# Reshaping a minibinder against a formyltransferase

The target was phosphoribosylglycinamide formyltransferase from unclassified Elusimicrobiota, possibly a single domain of it: MAAMSGEDKTLKRVREICLKIPDMTETSSWGHANWRVGKKLFAAFDEFKGRKTLSFFTGVAGQDDLLADRRFALSPYTDHHGWLCLQLDRDTDWTEVRALIVRSHALVTAAAAPKGGATA

The starting design was a helical minibinder of 92 residues: MSEELRRHLERLSLEEIAEVREELQRIHRAWREEGIEAALRAFEEALARHGGEQGRVLGTAFIMMFSGPYATLMYLLIEQEVDEVEDELRAQ

Structure prediction before any mutation:
């Protein structure tokens, strides 16, 4: 198998997680790898000035517990956003990252579902 | 995304939405390649070309992108909002 030198190992790990998610589409906007269900973003990876970040959806109600952890940051323009960023580095807990991405996908999928009152 | 951004976008024609999309792309690229001062120049040039509701969209988006450390995330979410409003207008 050919060596994968030159590819970013952090991006590769995020991509491997996202590839296992059903109905996922990987897109690239201006070189920014991002992952969508339909047209809706549920994860984005960025590297800028040496900083690697994962962005993911938590919903507004779910953010308070995560914001107690200083590894997460809230956008100053937070009115009903529900999005957080996590800096990825050598100390990253990849089990945690997988859980965050899977939960983001589930939340985005549920929010995108038709609200036809799916009552039985 | 901010209800303010969507409110201004919904007042645009399809042609005006396409113009704003291109300006936002120029602003984002300028920031990525040259930094915040270049992004500000691109924004000022965009406002010189587009007033009214287009200018309000551009101003709101600029604040969203650059008021914190998440310019790329904010750009992607703004891009999504622009695409969604465009789809809604085409369905009318």
């Amino acid at each position: 198998m050919a060596a994968m030198s030159g590819e970013d190992k952090t991006l590769k790990r995020v991509r491997e997680i996202c590839l296992k998610i059903p109905d996922m589409t990987e897109t690239s906007s201006w070189g920014h790898a991002n992952w969508r269900v339909g047209k809706k973003l549920f994860a984005a990876f960025d590297e800028f000035k040496g900083r690697k970040t994962l962005s993911f959806f938590t919903g507004v109600a779910g953010q308070d517990d995560l914001l107690a952890d200083r590894r997460f940051a809230l956008s100053p323009y937070t009115d009903h956003h529900g999005w957080l960023c996590l800096q990825l580095d050598r100390d990253t807990d990849w089990t945690e990252v997988r859980a965050l991405i899977v939960r983001s996908h589930a939340l985005v999928t549920a929010a995108a579902a038709p609200k036809g009152g799916a009552t039985a | 995304m901010s209800e303010e951004l969507r409110r201004h976008l919904e007042r645009l024609s399809l042609e005006e939405i396409a113009e704003v999309r291109e300006e936002l792309q120029r602003i984002h690229r300028a920031w990525r390649e040259e930094g915040i001062e270049a992004a500000l120049r691109a924004f000022e040039e965009a406002l010189a070309r587009h007033g009214g509701e287009q200018g309000r969209v551009l101003g709101t988006a600029f604040i969203m992108m650059f008021s914190g450390p998440y310019a790329t995330l904010m750009y992607l979410l703004i891009e999504q909002e622009v695409d969604e409003v465009e789809d809604e207008l085409r369905a009318q």

The site was built largely from the target's strands and loops. It offered aromatic surfaces (Trp30, Phe48, Tyr77, Trp83), an acid (Asp46) and basic side chains (Arg36, Lys39, Lys40, Arg51), which the binder approached mainly with its second and fifth helices. Every structure and binding outcome here was computed rather than measured. At each step, replacements were made in the incumbent, the best design so far, and judged against it.

## R29I and R32V

Binder Arg29 lay against target Trp30. Binder Arg32 paired with target Asp46, hydrogen-bonded to the Glu47 backbone and packed on His32 and Phe48. These replacements were predicted to be detrimental to binding. Ile29 kept the tryptophan contact, but Val32 only grazed target His32, so the arginine's lost polar bonds were the likelier cause.

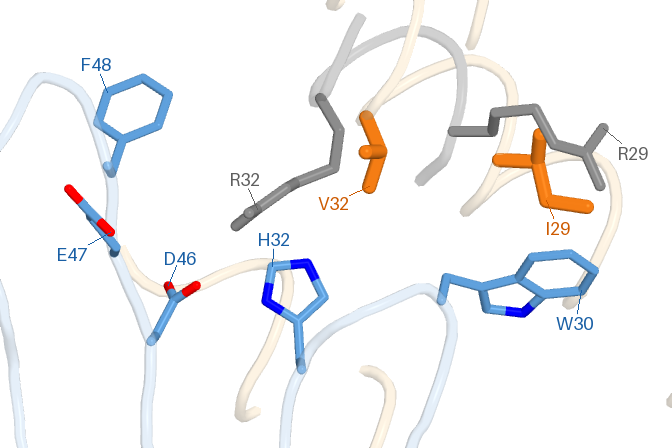
R32V and R29I near target Trp30, His32, Asp46, Glu47 and Phe48, with old side chains gray, new ones orange and target residues blue. The close-ups each come from a single predicted structure, whose polar contacts are dashed; some don't hold up in repeat predictions, and the text doesn't count them.

## W31Y, L40R, P69E and L73I

Binder Trp31 rested on target Phe48, and Leu73 on target Ser55 and Trp83. In the binder's loop, Pro69 brushed target Pro76, while Leu40 in its third helix had no lasting contact. The predicted advantage went to the variant, which became the incumbent. Tyr31 and Ile73 kept the same partners, and Arg40 stayed unengaged. Glu69 formed a salt bridge with target Arg51, a plausible source of the gain, though it was not tested alone.

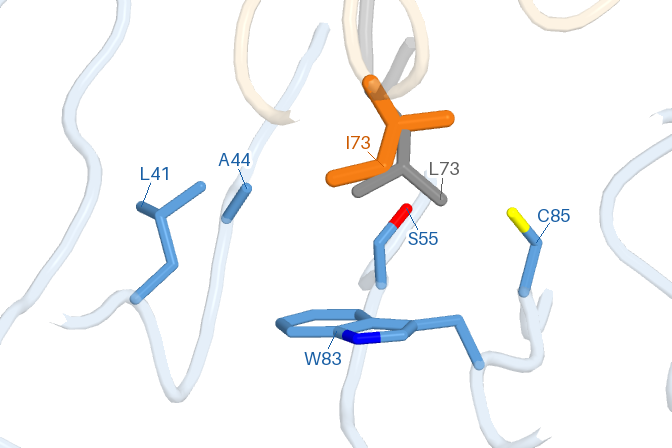
L73I beside target Leu41, Ala44, Ser55, Trp83 and Cys85.

## Y31K and D87P

Binder Tyr31 packed on target Phe48, and binder Asp87 paired with target Lys39. This variant was a far weaker binder in the prediction. Lys31 turned to target Trp30, Pro87 lost the charge pair, and binder Arg32 lost its polar bonds. Proline may also have strained the fifth helix.

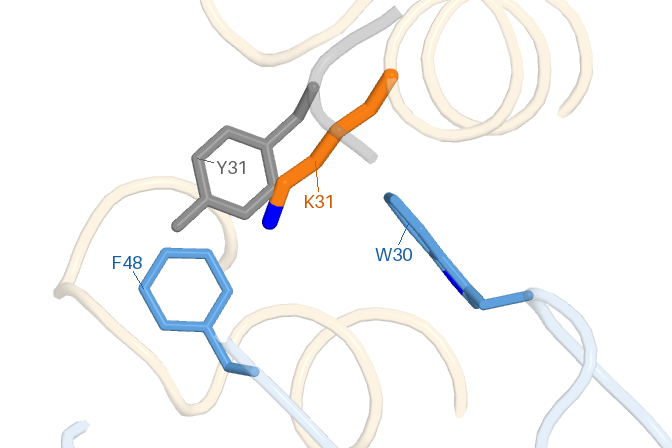
Y31K with target Trp30 and Phe48.

## M1K, M64F, Y75F and L77A

Binder Met1 touched target Tyr77 and Asp79, and Met64 touched target Tyr77 and His80. In the binder's fifth helix, Tyr75 skimmed target Trp30, while Leu77 packed on target His80 and Trp83. Carrying these replacements, the binder was predicted to underperform the incumbent badly. No reliable bound arrangement emerged, so lost hydrophobic packing remained only a guess at the cause.

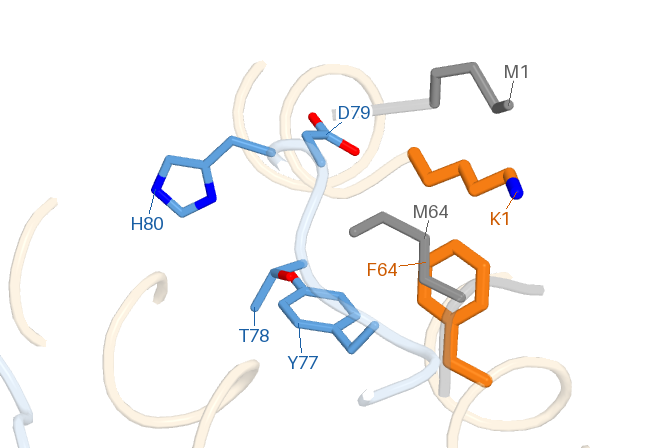
M1K and M64F near target Tyr77, Thr78, Asp79 and His80.

## H28R and T72I

Binder His28 lay on target Trp30, and binder Thr72 against target Asp46. Relative to the incumbent, this pair was likely to harm binding. Arg28 added a hydrogen bond to target Ser29, and Ile72 touched target His32 and Asp46, but binder Tyr31 left target Phe48. A purely hydrophobic side chain may have suited the neighbouring carboxylate less well than threonine did.

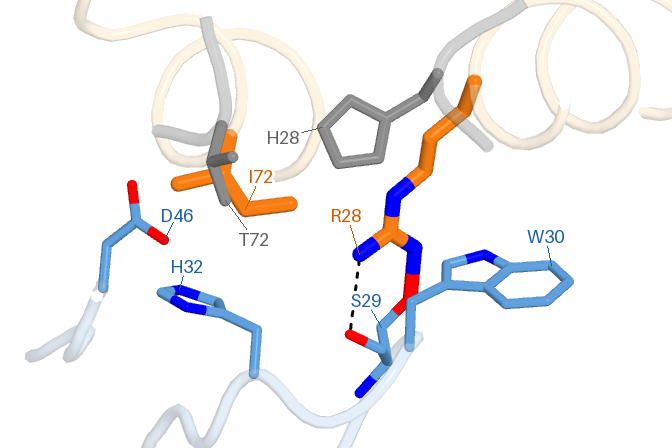
T72I and H28R with target Ser29, Trp30, His32 and Asp46.

## T60S and L76Y

Binder Thr60 just reached target Tyr77, and binder Leu76 packed on target Asn34. The computed comparison favored the incumbent. Ser60 made no lasting contact, while Tyr76 spread over target His32, Ala33, Asn34 and Ala44, hydrogen-bonding to the histidine. Contacts disappeared elsewhere, however, suggesting that the bulky ring unsettled the wider fit.

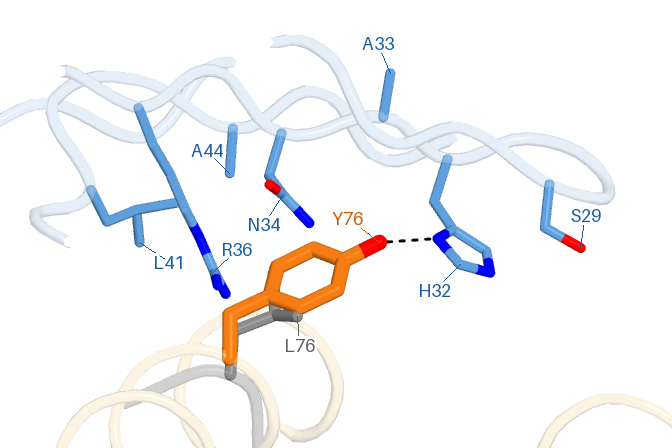
L76Y among target His32, Ala33, Asn34, Leu41 and Ala44.

## H28F and I73L

Binder His28 touched target Trp30, and binder Ile73 sat on target Ser55 and Trp83. Set against the incumbent, this variant was predicted to be a roughly equivalent binder and was not kept. Both new side chains retained those partners, suggesting that position 73 accepted either leucine or isoleucine.

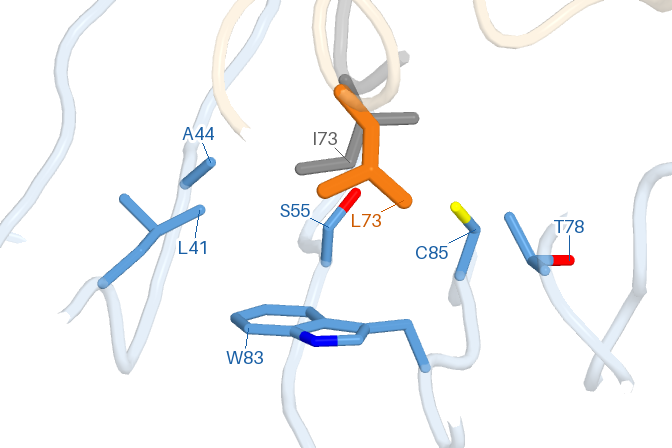
I73L near target Leu41, Ser55, Trp83 and Cys85.

## E3D, R32V, E79K and E84L

Binder Glu3 made a backbone hydrogen bond to target Asp79. Binder Arg32, Glu79 and Glu84 formed salt bridges with target Asp46, Arg36 and Lys40, respectively. The modelled variant fell far short of the incumbent. Val32 touched target Trp30, and the other new residues found no stable partner. Losing the charge pairs, and putting lysine where an acid had faced arginine, probably explained the drop.

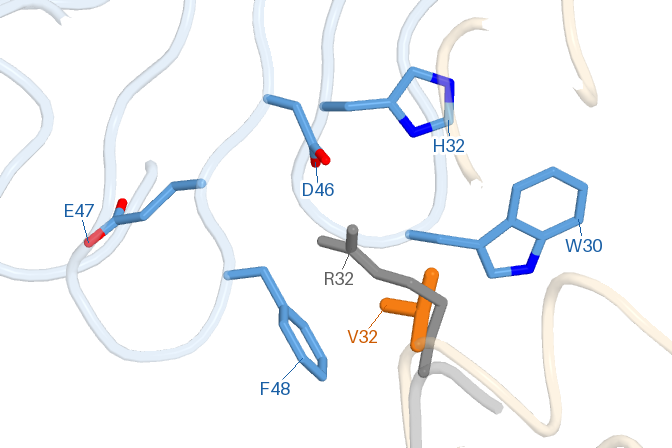
R32V with target Trp30, His32, Asp46, Glu47 and Phe48.

## E69Q and Q80N

Binder Glu69 paired with target Arg51. Binder Gln80 packed on target Lys40 and hydrogen-bonded to the Leu41 backbone. These replacements were predicted to be severely detrimental, and no trustworthy complex was obtained. Although both looked conservative, one removed a charge and the other shortened an amide's reach, and either could have mattered.

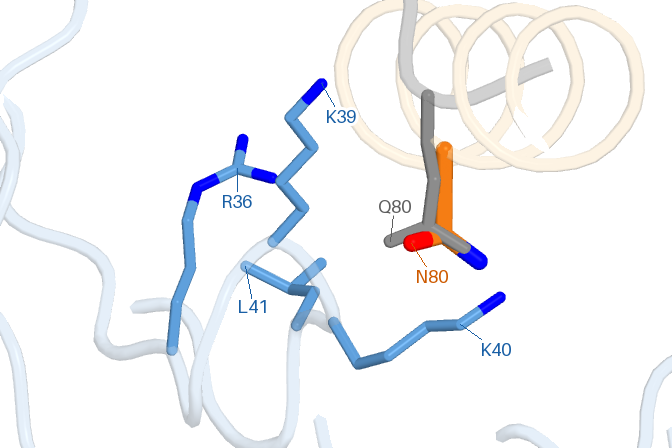
Q80N near target Arg36, Lys39, Lys40 and Leu41.

## S67A and M74V

Ser67, in a binder loop, grazed target Pro76, while binder Met74 packed on target Tyr77 and His80. Here the variant held the predicted advantage and became the incumbent. Ala67 settled on target Tyr77, Val74 only brushed target Ser75, and binder Tyr70 gained target Thr53. The small nonpolar side chains may have let this region seat more snugly.

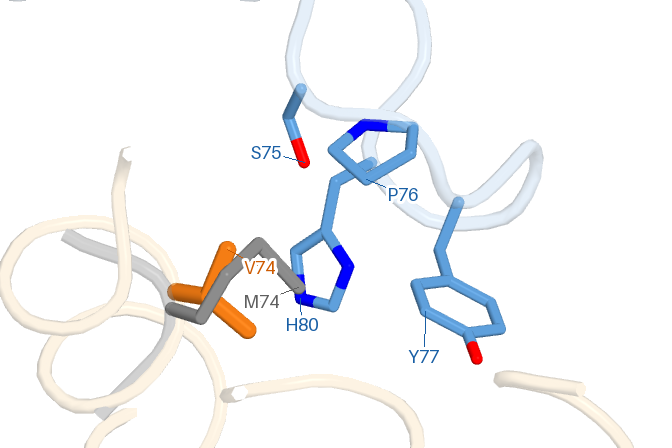
M74V beside target Ser75, Pro76, Tyr77 and His80.

## H28R and Q80A

Binder His28 now lightly touched target His32, and binder Gln80 still held target Lys40 and the Leu41 backbone. This variant was computed to be a much weaker binder, with no dependable placement on the target. Alanine could not supply the glutamine's hydrogen bond, echoing the result with asparagine, but Arg28 had also appeared in an earlier losing variant.

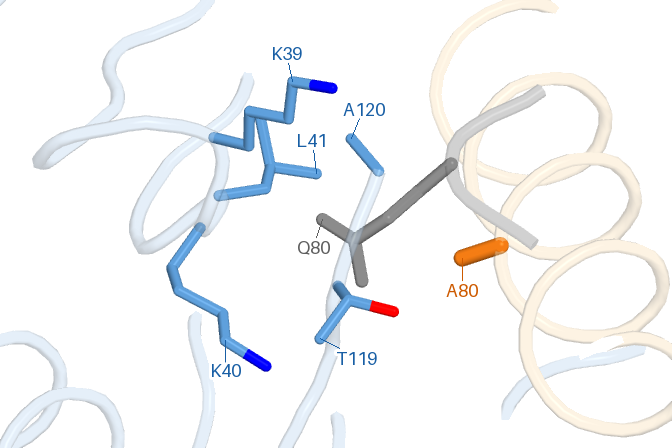
Q80A near target Lys39, Lys40 and Leu41.

## E3R, Q25E, L76A and E84D

Binder Glu3 skimmed target Asp79, and binder Gln25 had no regular partner. Binder Leu76 packed on target Asn34, and binder Glu84 paired with target Lys40. With these replacements, predicted binding lagged far behind the incumbent's. Arg3 and Glu25 stayed free, Ala76 touched target Leu41, and Asp84 kept the salt bridge. The binder shifted, however, pulling its Arg32 off target Asp46, perhaps because the shorter side chains at 76 and 84 changed its seating.

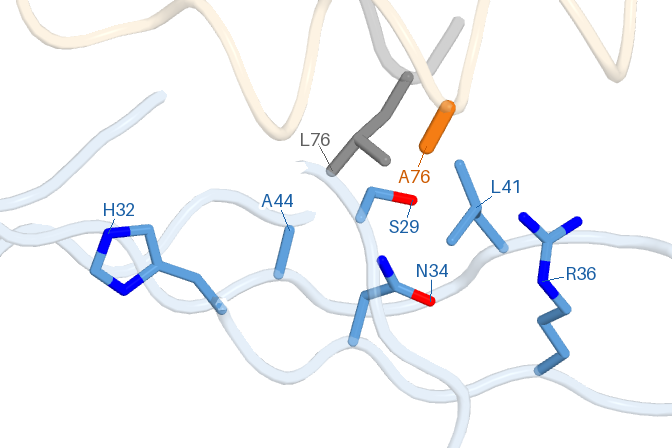
L76A among target His32, Asn34, Leu41 and Ala44.

## R32I and I63V

Binder Arg32 engaged target Asp46, Phe48 and the backbones of Trp30 and Glu47, while binder Ile63 packed on target Tyr77. The pair was predicted to hurt binding. Ile32 touched only target His32, and Val63 lost its contact. As with valine at 32, a branched hydrocarbon apparently could not stand in for arginine's reach and charge.

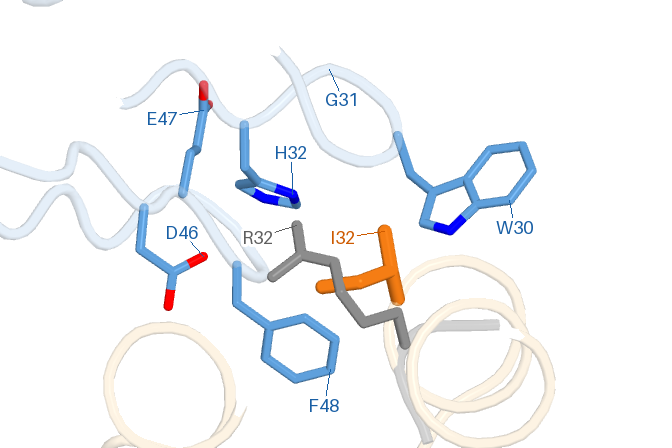
R32I with target Trp30, His32, Asp46, Glu47 and Phe48.

## H28Y and A71P

Binder His28 grazed target His32, and Ala71, at the start of the binder's fifth helix, had no persistent contact. The predictions gave the advantage to the variant, making it the incumbent. Tyr28 packed on target Trp30, binder Thr72 hydrogen-bonded to target Asp46, and binder Leu76 reached target Leu41. Pro71 stayed clear of the target but may have steadied the helix's first turn. Phe28 had also met the tryptophan, in a variant that only tied, so aromatic packing alone did not clearly explain the gain.

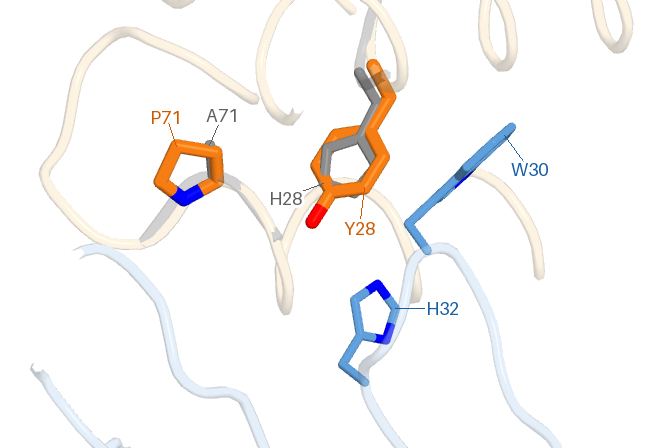
H28Y and A71P with target Trp30 and His32.

## V82I and L89K

Val82 and Leu89, both in the binder's fifth helix, made no sustained target contact. The variant was expected to bind about as well as the incumbent, which stayed in place. Neither new residue engaged the target, probably explaining the tie, although binder Glu79 lost its salt bridge and small contacts appeared elsewhere.

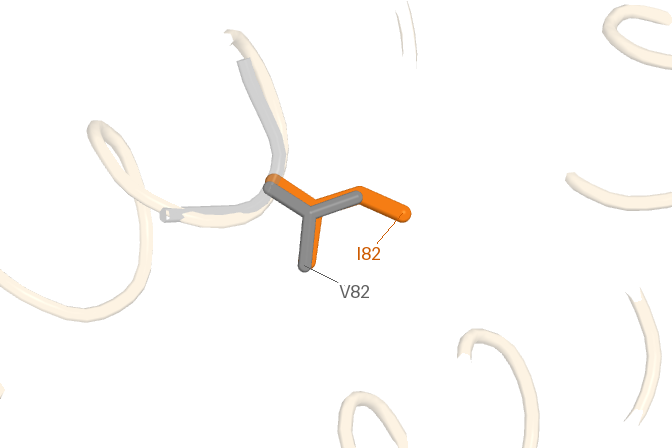
V82I, with no target residue close enough to be drawn.

## Y70F, Y75R, L77I and E84D

Binder Tyr70 packed on target Thr53, Ala73 and Cys85, and binder Tyr75 brushed target Trp30. Binder Leu77 rested on target Trp83, and binder Glu84 paired with target Lys40. This design greatly underperformed the incumbent in predicted binding. Phe70 kept only target Thr53, Arg75 bonded to the target's Trp30 backbone, Ile77 moved to target Thr78, and Asp84 retained its partner. The binder shifted and its Arg32 lost target Asp46, a displacement that seemed to outweigh the new contacts.

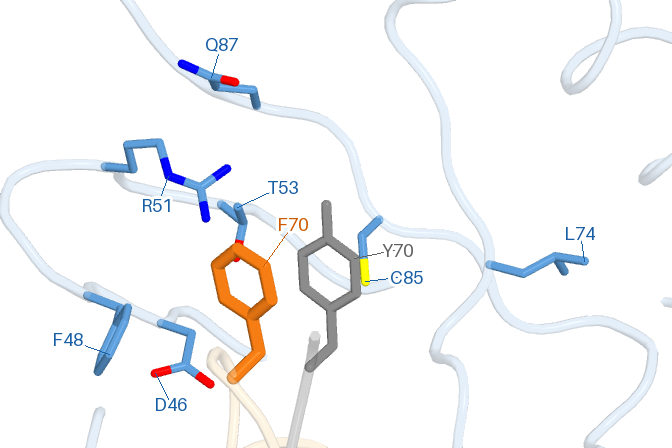
Y70F near target Phe48, Arg51, Thr53, Leu74 and Cys85.

## What this target wants from a binder

The best design overall carried H28Y, W31Y, L40R, S67A, P69E, A71P, L73I and M74V. It had a confidently modelled interface and was predicted to bind far better than the start: MSEELRRHLERLSLEEIAEVREELQRIYRAYREEGIEAARRAFEEALARHGGEQGRVLGTAFIMMFAGEYPTIVYLLIEQEVDEVEDELRAQ

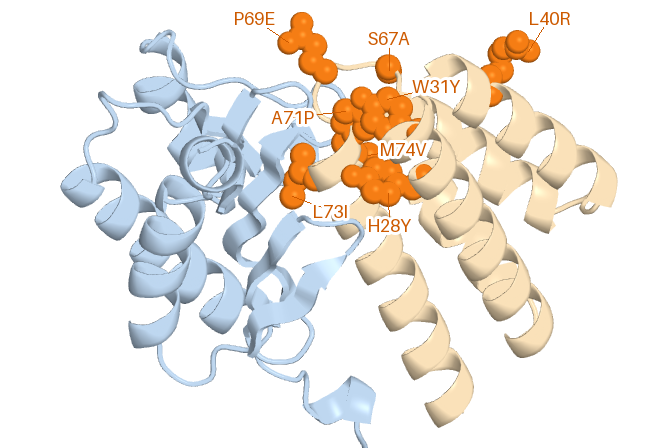
The final complex, with the target pale blue, the binder pale orange and side chains that differ from the start as orange spheres.

Since replacements always came in groups, preferences at single positions were inferences. The predictions favored charge matching: binder Arg32 against target Asp46, and binder acids at 69, 79, 84 and 87 facing target Arg51, Arg36, Lys40 and Lys39. They also favored binder Gln80 and Thr72, which hydrogen-bonded to the target's Leu41 backbone and Asp46, respectively.

For packing, they favored binder tyrosines at 28, 31 and 70, over target Trp30, Phe48 and Cys85. Medium-sized aliphatic side chains suited binder positions 73 and 77 on target Trp83, 64 on target Tyr77, and 76 on target Asn34 and Leu41. Small residues at 67 and 74 and proline at 71 accompanied gains.

The predictions argued against hydrophobic replacements at binder position 32, arginine at 28, shorter side chains at 80 or 84, and making 76 much larger or smaller. New local contacts did not help when established ones were lost elsewhere.